The target is a methyltransferase: MIARQISFLEEDIRGSKRTQGGRTSSNLVVSAYVGTNDEVFPKILELHVPERALVADVTYGKGVFWKRVPKGKYNLIASDIASGVDCRNLPYRSESIDCVVLDPPYMEGFYRKSASQKAGSGTYSSFRDHYSNGSEKSQGPKWQAAVLHFYIQAGKEAHRVLKDNGVLIVKCQDAVSANRQHLTHIQIVFEYQKMGFYAKDLFVLVRRNRPAVSRIKKQVHARKNHSYFLVFVRVPANKTLQSMRS

The starting binder is a nanobody (VHH): QVQLQESGGGLVQPGSSLRLSCAASGFTFKDYFMHWVRQAPGKGPEWVSIILNNGDPLNYATSVKGRFSISRDNPSKTLYLQMNSLRPEDSAVYYCARSVFYDENSSDPEEQFDYRGQGTQVTVSS

Predicted complex (target, then binder):
């Protein structure tokens, strides 16, 4: 069989290559990347968020996601806990925002004390101080429940401030703690669908550098070398989740 | 050419009210966040307030909260600042400014502006 077999076979090959190398190969956005957040995040915005949209990044930090986003492409409000804006109680009017970006740090084996936040020298440092007062190797269900609870509370506020069909971009990672698997990204999808979100897209970001392996007598789980961007759309009040398309 | 022209300043007594206006031209006004900033003699600029491009006021400096009200009219490309219960410490040159970015952590909000007007003088004295 020669590679130039019938036109149907060539159309199948060409159709597949069209999505990768055809009409817009330089603009193709795929669902898995090896790299960094700032390499992928602009592509997610281009695919899902209109230019000039009002975007609230409620966990902005040092703005590393935005490093490669052209200034002025979106109208960006940046906040985080260091500025006194808790993403679980946002100061924005209901149904006023086009896109919310949510990336709280994953805090495996960690619990949060709510009252001892300090003004920090930087967003990541202040965020850890707010959510990690008391470094502790207590890992397990109560830590994961606290992480999931945080995402649920922040998701409810994101839902409130977003317009109908507004976009929520969530950064998260799964964890293994005390030899127990926690599939956080799956739990977020389930809880957010209950709130009235349509899970529109999922991106996998694989780190270039492997974590150092230490203190493992026998490996019983794969080491986590990837994280997720989850893209949700607020389901309009006059629609159902099952009626959502694209 | 981007232009921002402030007006409505003047000399008033303590407790008085003033309404400042900022007329915008040379750009698509509704695509920008708008700010008021003031500068008293011998002091650095002090951020006063921000309003989103959708018309929602977002934030005020603690020194003016409850007394000042920011608003905008996108069809007429005009920004407003209603200043009530004026105090001598409100005396300053007031500027409007535009941006496409707002960081609530920034201690120097002027780094966020890509254009600022020439200002209007407000003097509050007995």
């Amino acid at each position: 069989m020669i590679a130039r077999q019938i036109s149907f076979l060539e159309e199948d090959i060409r159709g597949s290559k069209r999505t990768q190398g055809g009409r817009t190969s330089s603009n193709l956005v795929v669902s898995a990347y090896v790299g960094t957040n700032d390499e992928v995040f602009p592509k997610i915005l281009e695919l899902h968020v209109p230019e000039r949209a009002l975007v609230a990044d409620v966990t902005y930090g040092k703005g590393v996601f935005w490093k490669r986003v052209p200034k002025g492409k979106y109208n960006l409000i940046a906040s985080d806990i260091a500025s006194g804006v808790d993403c679980r109680n946002l100061p924005y009017r209901s149904e006023s925002i086009d896109c919310v970006v949510l990336d709280p740090p994953y805090m495996e084996g960690f619990y949060r004390k709510s009252a001892s936040q300090k003004a920090g020298s930087g967003t990541y440092s202040s965020f850890r101080d707010h959510y990690s007062n008391g470094s502790e190797k207590s890992q397990g269900p109560k830590w994961q429940a606290a992480v999931l609870h945080f995402y649920i509370q922040a998701g409810k506020e994101a839902h409130r401030v977003l317009k109908d069909n507004g976009v929520l971009i969530v950064k998260c990672q799964d964890a293994v703690s005390a030899n127990r698997q926690h599939l956080t990204h799956i739990q977020i999808v389930f809880e957010y669908q209950k709130m009235g979100f349509y899970a529109k897209d999922l991106f996998v970001l694989v780190r270039r550098n492997r974590p150092a392996v230490s203190r493992i007598k026998k490996q019983v789980h794969a080491r986590k070398n990837h994280s997720y961007f989850l893209v949700f759309v607020r389901v309009p009040a006059n629609k159902t989740l099952q009626s959502m398309r694209s | 050419q981007v232009q921002l022209q402030e007006s409505g300043g003047g000399l008033v007594q303590p407790g008085s009210s003033l309404r400042l206006s900022c007329a915008a031209s040379g750009f698509t006004f509704k695509d920008y966040f708008m700010h008021w900033v003031r500068q008293a003699p011998g002091k650095g600029p002090e951020w006063v307030s921000i309003i989103l491009n959708n018309g929602d006021p977002l934030n005020y400096a603690t020194s003016v909260k409850g007394r000042f009200s920011i608003s905008r009219d996108n069809p007429s490309k005009t920004l407003y600042l209603q200043m009530n219960s004026l105090r001598p410490e409100d005396s300053a040159v007031y500027y409007c400014a535009r941006s496409v970015f707002y960081d609530e952590n920034s201690s120097d909000p002027e780094e966020q502006f890509d254009y600022r007007g020439q200002g209007t003088q407000v003097t509050v004295s007995s």

The site centres on a target strand running from Asn75 to Ser79, with Leu54 and several loop residues nearby. The binder's CDR3 pairs with this strand through backbone hydrogen bonds, while CDR1 reaches target Arg52 and CDR2 reaches target Tyr92 and Arg93. Numbering is sequential along each chain and follows no antibody scheme.

All structures and outcomes here are computed predictions, with nothing measured at the bench. Each step mutates the template, the best design so far, and is judged against it.

Problem: Binder Asn105, in CDR3, hydrogen-bonds to target Asp80 and the backbone of Ser83, and rests against Ala82 and Ser83. What happens on mutating Asn105 to Gly?

Solution: The mutant ranks higher and becomes the template. Gly105 only grazes Ser83, but binder Glu104 now meets target Val85, and binder Asp31 gains a backbone hydrogen bond to target Arg52. Glycine's flexibility may let the loop settle more favorably.

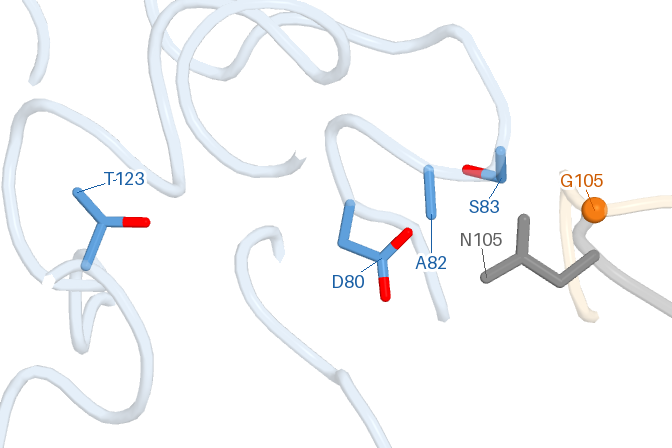
Asn105 to Gly, with the old side chain in gray, the new residue in orange, and target Asp80, Ala82, Ser83 and Thr123 in blue. Throughout, dashed lines are the polar contacts of just the one model drawn; the text goes by what most predictions agree on, which may be fewer bonds.

Problem: Binder Ser99, early in CDR3, has no lasting contact with the target. How does Ser99 to Thr fare?

Solution: It ranks far lower, and the binder can no longer be placed reliably. Contacts do not explain this; perhaps the added methyl group crowds the base of the loop.

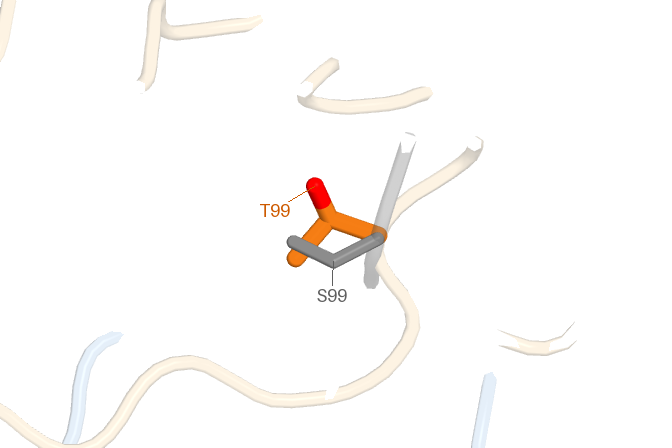
Ser99 to Thr, with no target residue near enough to draw.

Problem: Binder Tyr102, in CDR3, pairs its backbone with those of target Leu76 and Ala78. What does Tyr102 to Met do?

Solution: The mutant is predicted to bind much more weakly, and its position on the target is uncertain. Methionine offers the same backbone groups, so the tyrosine side chain presumably supplies something that a flexible hydrophobic chain cannot.

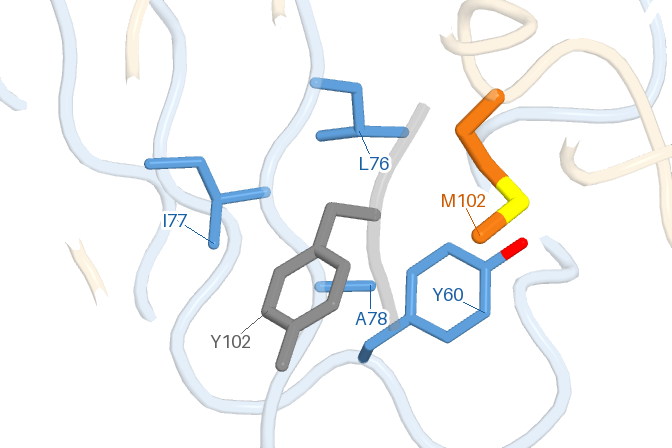
Tyr102 to Met, laid onto the template's pose, with target Tyr60, Leu76, Ile77 and Ala78.

Problem: Threonine is common in strands, and binder Tyr102 pairs with the target strand at Leu76 and Ala78. What follows from Tyr102 to Thr?

Solution: This design underperforms badly in silico, yielding no trustworthy complex. A preference for strand geometry is apparently too little to replace tyrosine.

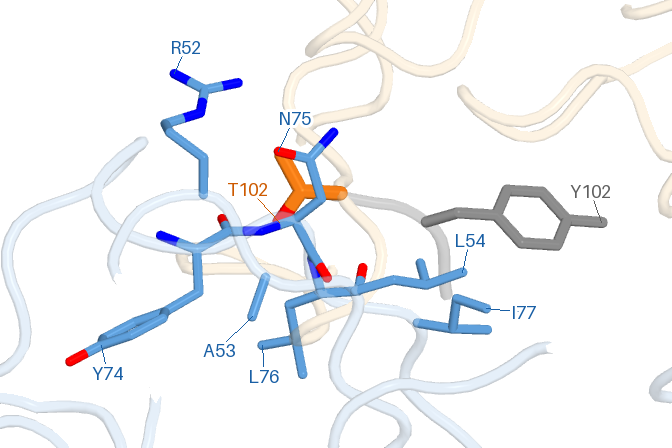
Tyr102 to Thr, overlaid on the template's pose, with target residues including Leu54, Asn75, Leu76 and Ile77.

Problem: Binder Val100, in CDR3, lies against target Lys71 and Gly72 and shares a backbone hydrogen bond with Leu76. Where does Val100 to Thr rank?

Solution: It comes out ahead in the prediction and is carried forward. Thr100 keeps the Gly72 contact and the Leu76 bond, though it loses Lys71. Threonine resembles valine in shape, and its hydroxyl may better suit the polar backbone of this target loop, although no new hydrogen bond appears.

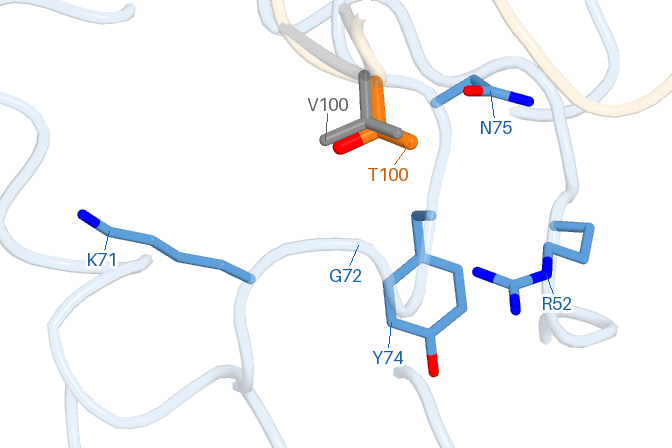
Val100 to Thr, near target Arg52, Lys71, Gly72, Tyr74 and Asn75.

Problem: Binder Asp56, in CDR2, sits against target Arg93 and forms a salt bridge with it. What is the effect of Asp56 to Gly?

Solution: Predicted binding is much weaker. Gly56 hardly reaches Arg93, and a new contact between binder Leu58 and target Ile77 does not compensate. The lost charge pair is the likely cause.

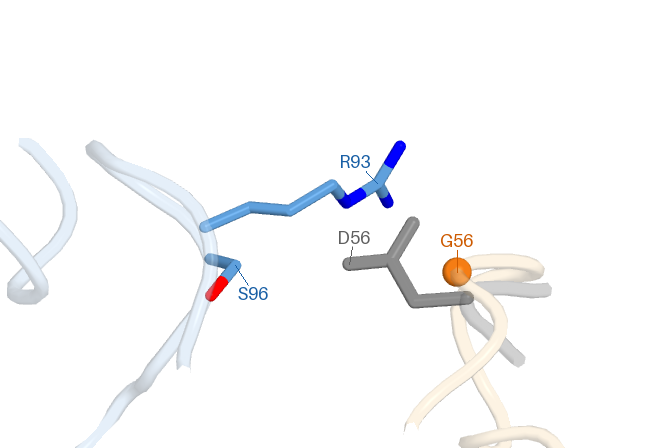
Asp56 to Gly, with target Arg93 and Ser96.

Problem: Suppose binder Asp56, the salt-bridge partner of target Arg93, gives way to a neutral polar residue. How does Asp56 to Ser compare with the template?

Solution: It comes out far behind in the prediction. Ser56 both touches Arg93 and hydrogen-bonds to it, so taken with the glycine result, this suggests that the negative charge is what counts.

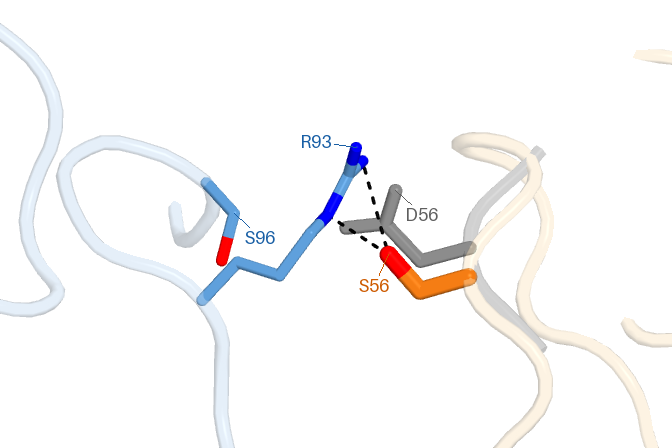
Asp56 to Ser, with target Arg93 and Ser96.

Problem: Consider a small amide at binder Tyr102, whose backbone bonds to target Leu76 and Ala78. What comes of Tyr102 to Asn?

Solution: The design ranks far lower, with no dependable placement on the target. Side-chain hydrogen bonding alone seems unable to stand in for tyrosine.

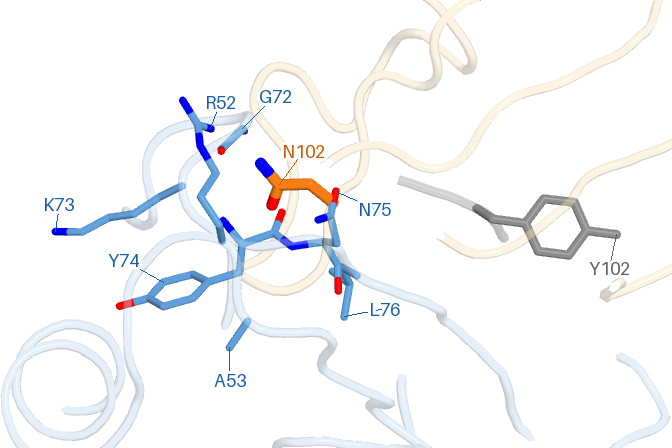
Tyr102 to Asn, laid onto the template's pose, with target residues including Gly72, Tyr74, Asn75 and Leu76.

Problem: Binder Glu111, later in CDR3, makes no consistent contact with the target. What does Glu111 to Gly bring?

Solution: The ranking is about the same, and the template keeps Glu111. Glycine does not engage the target either, so this side chain probably contributes little.

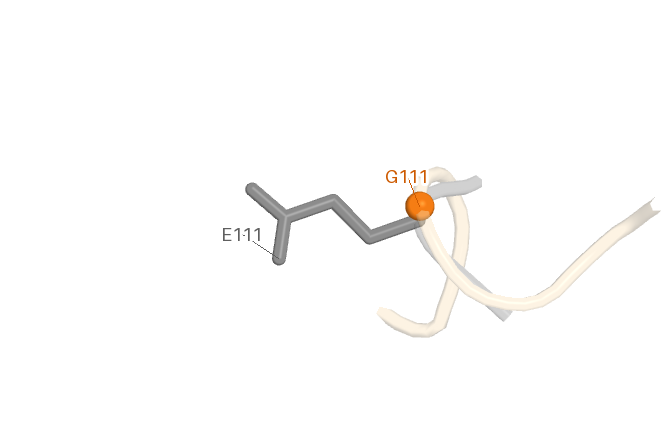
Glu111 to Gly, with no target residue close enough to show.

Problem: Binder Phe33, in CDR1, presses against target Leu54, Asn75, Leu76 and Ile77. How does the prediction respond to Phe33 to Ser?

Solution: The mutant falls far behind, and its binding arrangement is unresolved. Serine is probably too small and polar to cover this largely hydrophobic patch.

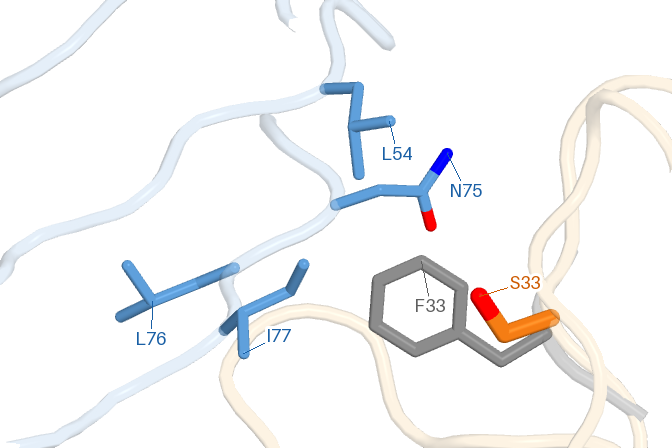
Phe33 to Ser, overlaid on the template's pose, with target Leu54, Asn75, Leu76 and Ile77.

Problem: Glutamine has a longer reach than serine. Where binder Phe33 covers target Leu54 and Asn75 through Ile77, what does Phe33 to Gln do?

Solution: It is predicted to bind far more weakly, again without a reliable complex. Both polar replacements lose, which suggests that the patch needs a broad nonpolar surface.

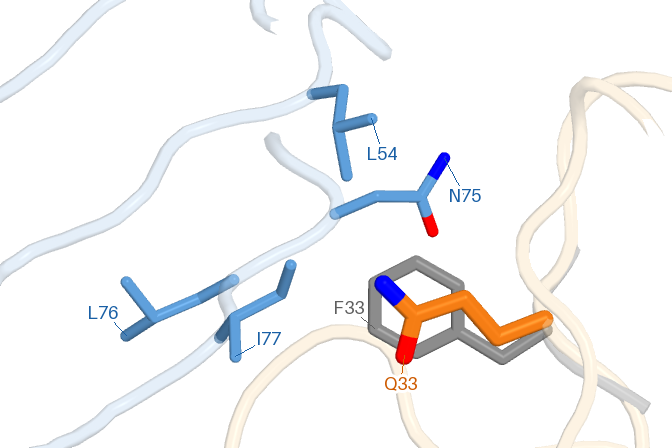
Phe33 to Gln, laid onto the template's pose, with target Leu54, Asn75, Leu76 and Ile77.

Problem: Histidine offers a different ring at binder Tyr102, the backbone partner of target Leu76 and Ala78. Where does Tyr102 to His land?

Solution: It ranks far below the template and cannot be docked with confidence. Backbone contacts do not explain why Met, Thr, Asn and His all lose. Tyrosine's larger ring may brace CDR3 in the shape needed for strand pairing.

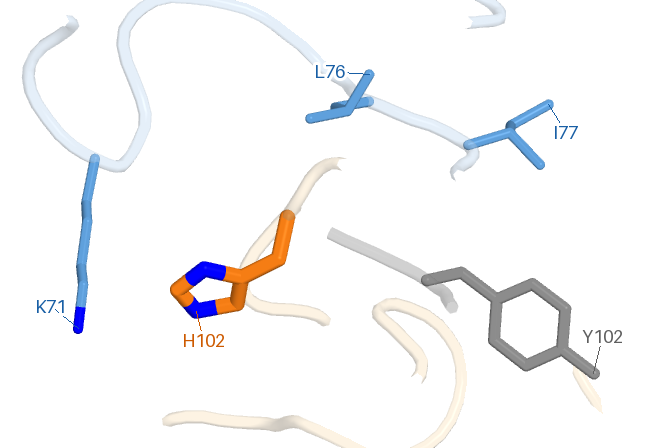
Tyr102 to His, overlaid on the template's pose, with target Lys71, Leu76 and Ile77.

Problem: Binder Glu104, in CDR3, touches target Ile77, Ser79 and Val85, hydrogen-bonds to Tyr92, and pairs with the backbone of Ala78. What happens with Glu104 to Phe?

Solution: The mutant outperforms the template in silico and replaces it. Phe104 gives up the Tyr92 bond, keeps the other contacts, and adds target Pro91. An aromatic ring probably suits these mostly nonpolar surroundings better than a carboxylate, which is costly to remove from water.

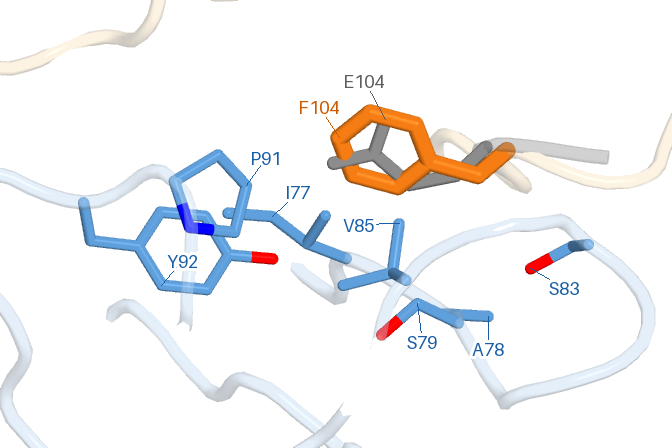
Glu104 to Phe, among target Ile77, Ala78, Ser79, Ser83, Val85, Pro91 and Tyr92.

Problem: Binder Phe101, in CDR3, nestles against target Tyr60, Leu76 and Ala78. How does Phe101 to Ile fare?

Solution: The two designs come out roughly level in the prediction, so Phe101 stays. Ile101 touches only Leu76, suggesting that a smaller hydrophobic contact can suffice here.

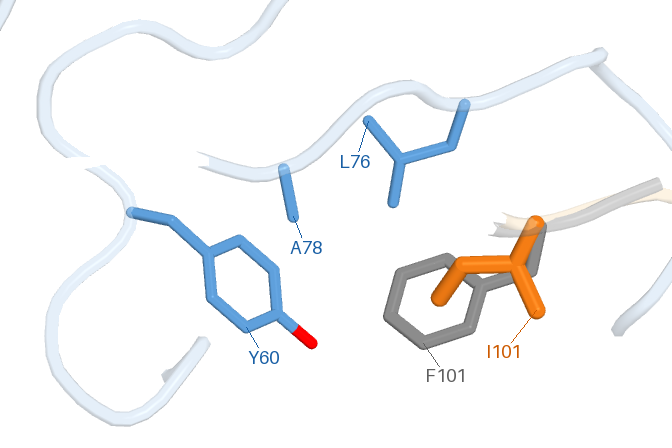
Phe101 to Ile, with target Tyr60, Leu76 and Ala78.

Problem: Binder Phe104 contacts target Ile77, Ser79, Val85 and Pro91, with a backbone bond to Ala78. What is the result of Phe104 to Tyr?

Solution: Predicted binding is essentially unchanged, and the template retains Phe104. Tyr104 loses Pro91 but preserves the rest, so the ring itself likely matters more than reaching that proline.

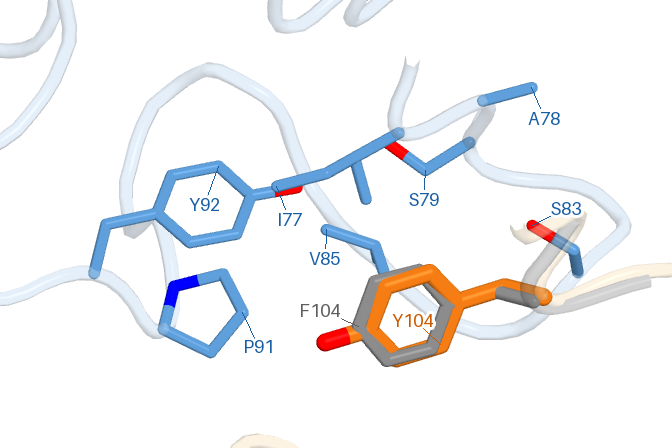
Phe104 to Tyr, among target Ile77, Ala78, Ser79, Ser83, Val85, Pro91 and Tyr92.

Problem: Binder Thr100 touches target Gly72 and pairs with the backbone of Leu76. What does the step from Thr100 to Gln yield?

Solution: It ranks about the same, leaving Thr100 in place. Gln100 keeps both contacts, reaches target Asn75, and hydrogen-bonds to Asn75 and the backbone of Gly72. Either polar residue seems to fit, and the cost of ordering a longer side chain may offset the extra bonds.

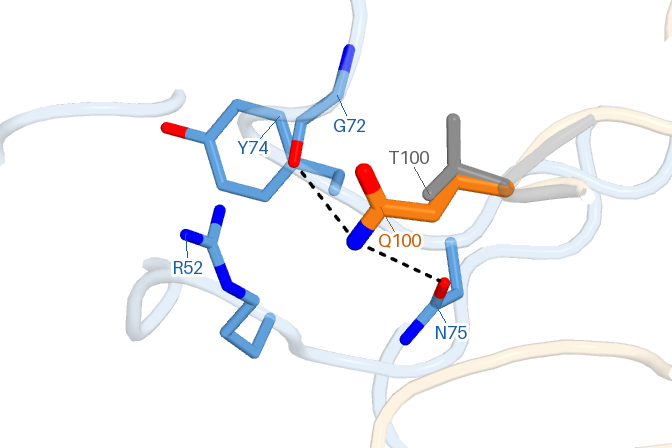
Thr100 to Gln, near target Arg52, Gly72, Tyr74 and Asn75.

The best design overall carries Asn105 to Gly, Val100 to Thr and Glu104 to Phe. It ranks far higher than the start, and its interface is predicted with confidence.

Its sequence is: QVQLQESGGGLVQPGSSLRLSCAASGFTFKDYFMHWVRQAPGKGPEWVSIILNNGDPLNYATSVKGRFSISRDNPSKTLYLQMNSLRPEDSAVYYCARSTFYDFGSSDPEEQFDYRGQGTQVTVSS

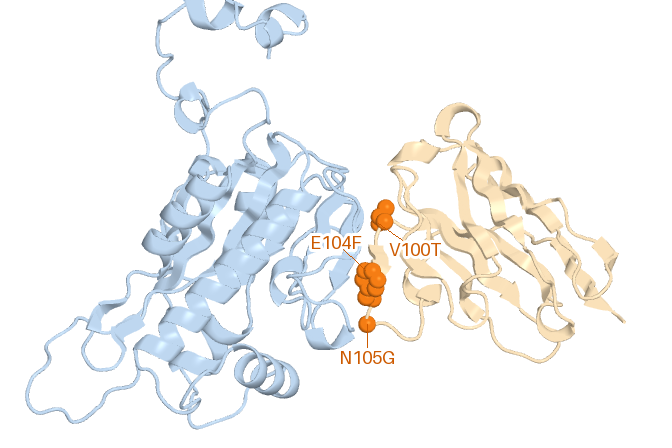
The whole final complex, with the target in pale blue, the binder in pale orange, and side chains that differ from the start as orange spheres.

What, then, does this target want from a binder? The predictions favor a CDR3 whose backbone, at positions 100, 102 and 104, pairs with target Leu76 and Ala78. Around that pairing they favor nonpolar cover: binder Phe33 over target Leu54 and Ile77, Phe or Ile at binder position 101 against target Leu76, and Phe or Tyr at binder position 104 against target Ile77 and Val85. They also favor a negative charge at binder position 56 facing target Arg93 and, within CDR3, a neutral polar residue at 100 and glycine at 105.

The binder changes to avoid, as far as these predictions go, are a polar residue at 33, a neutral one at 56, threonine at 99, and replacement of Tyr102. The side chains at 99 and 102 may act by shaping the loop, so a lack of side-chain contact with the target does not make a residue safe to mutate.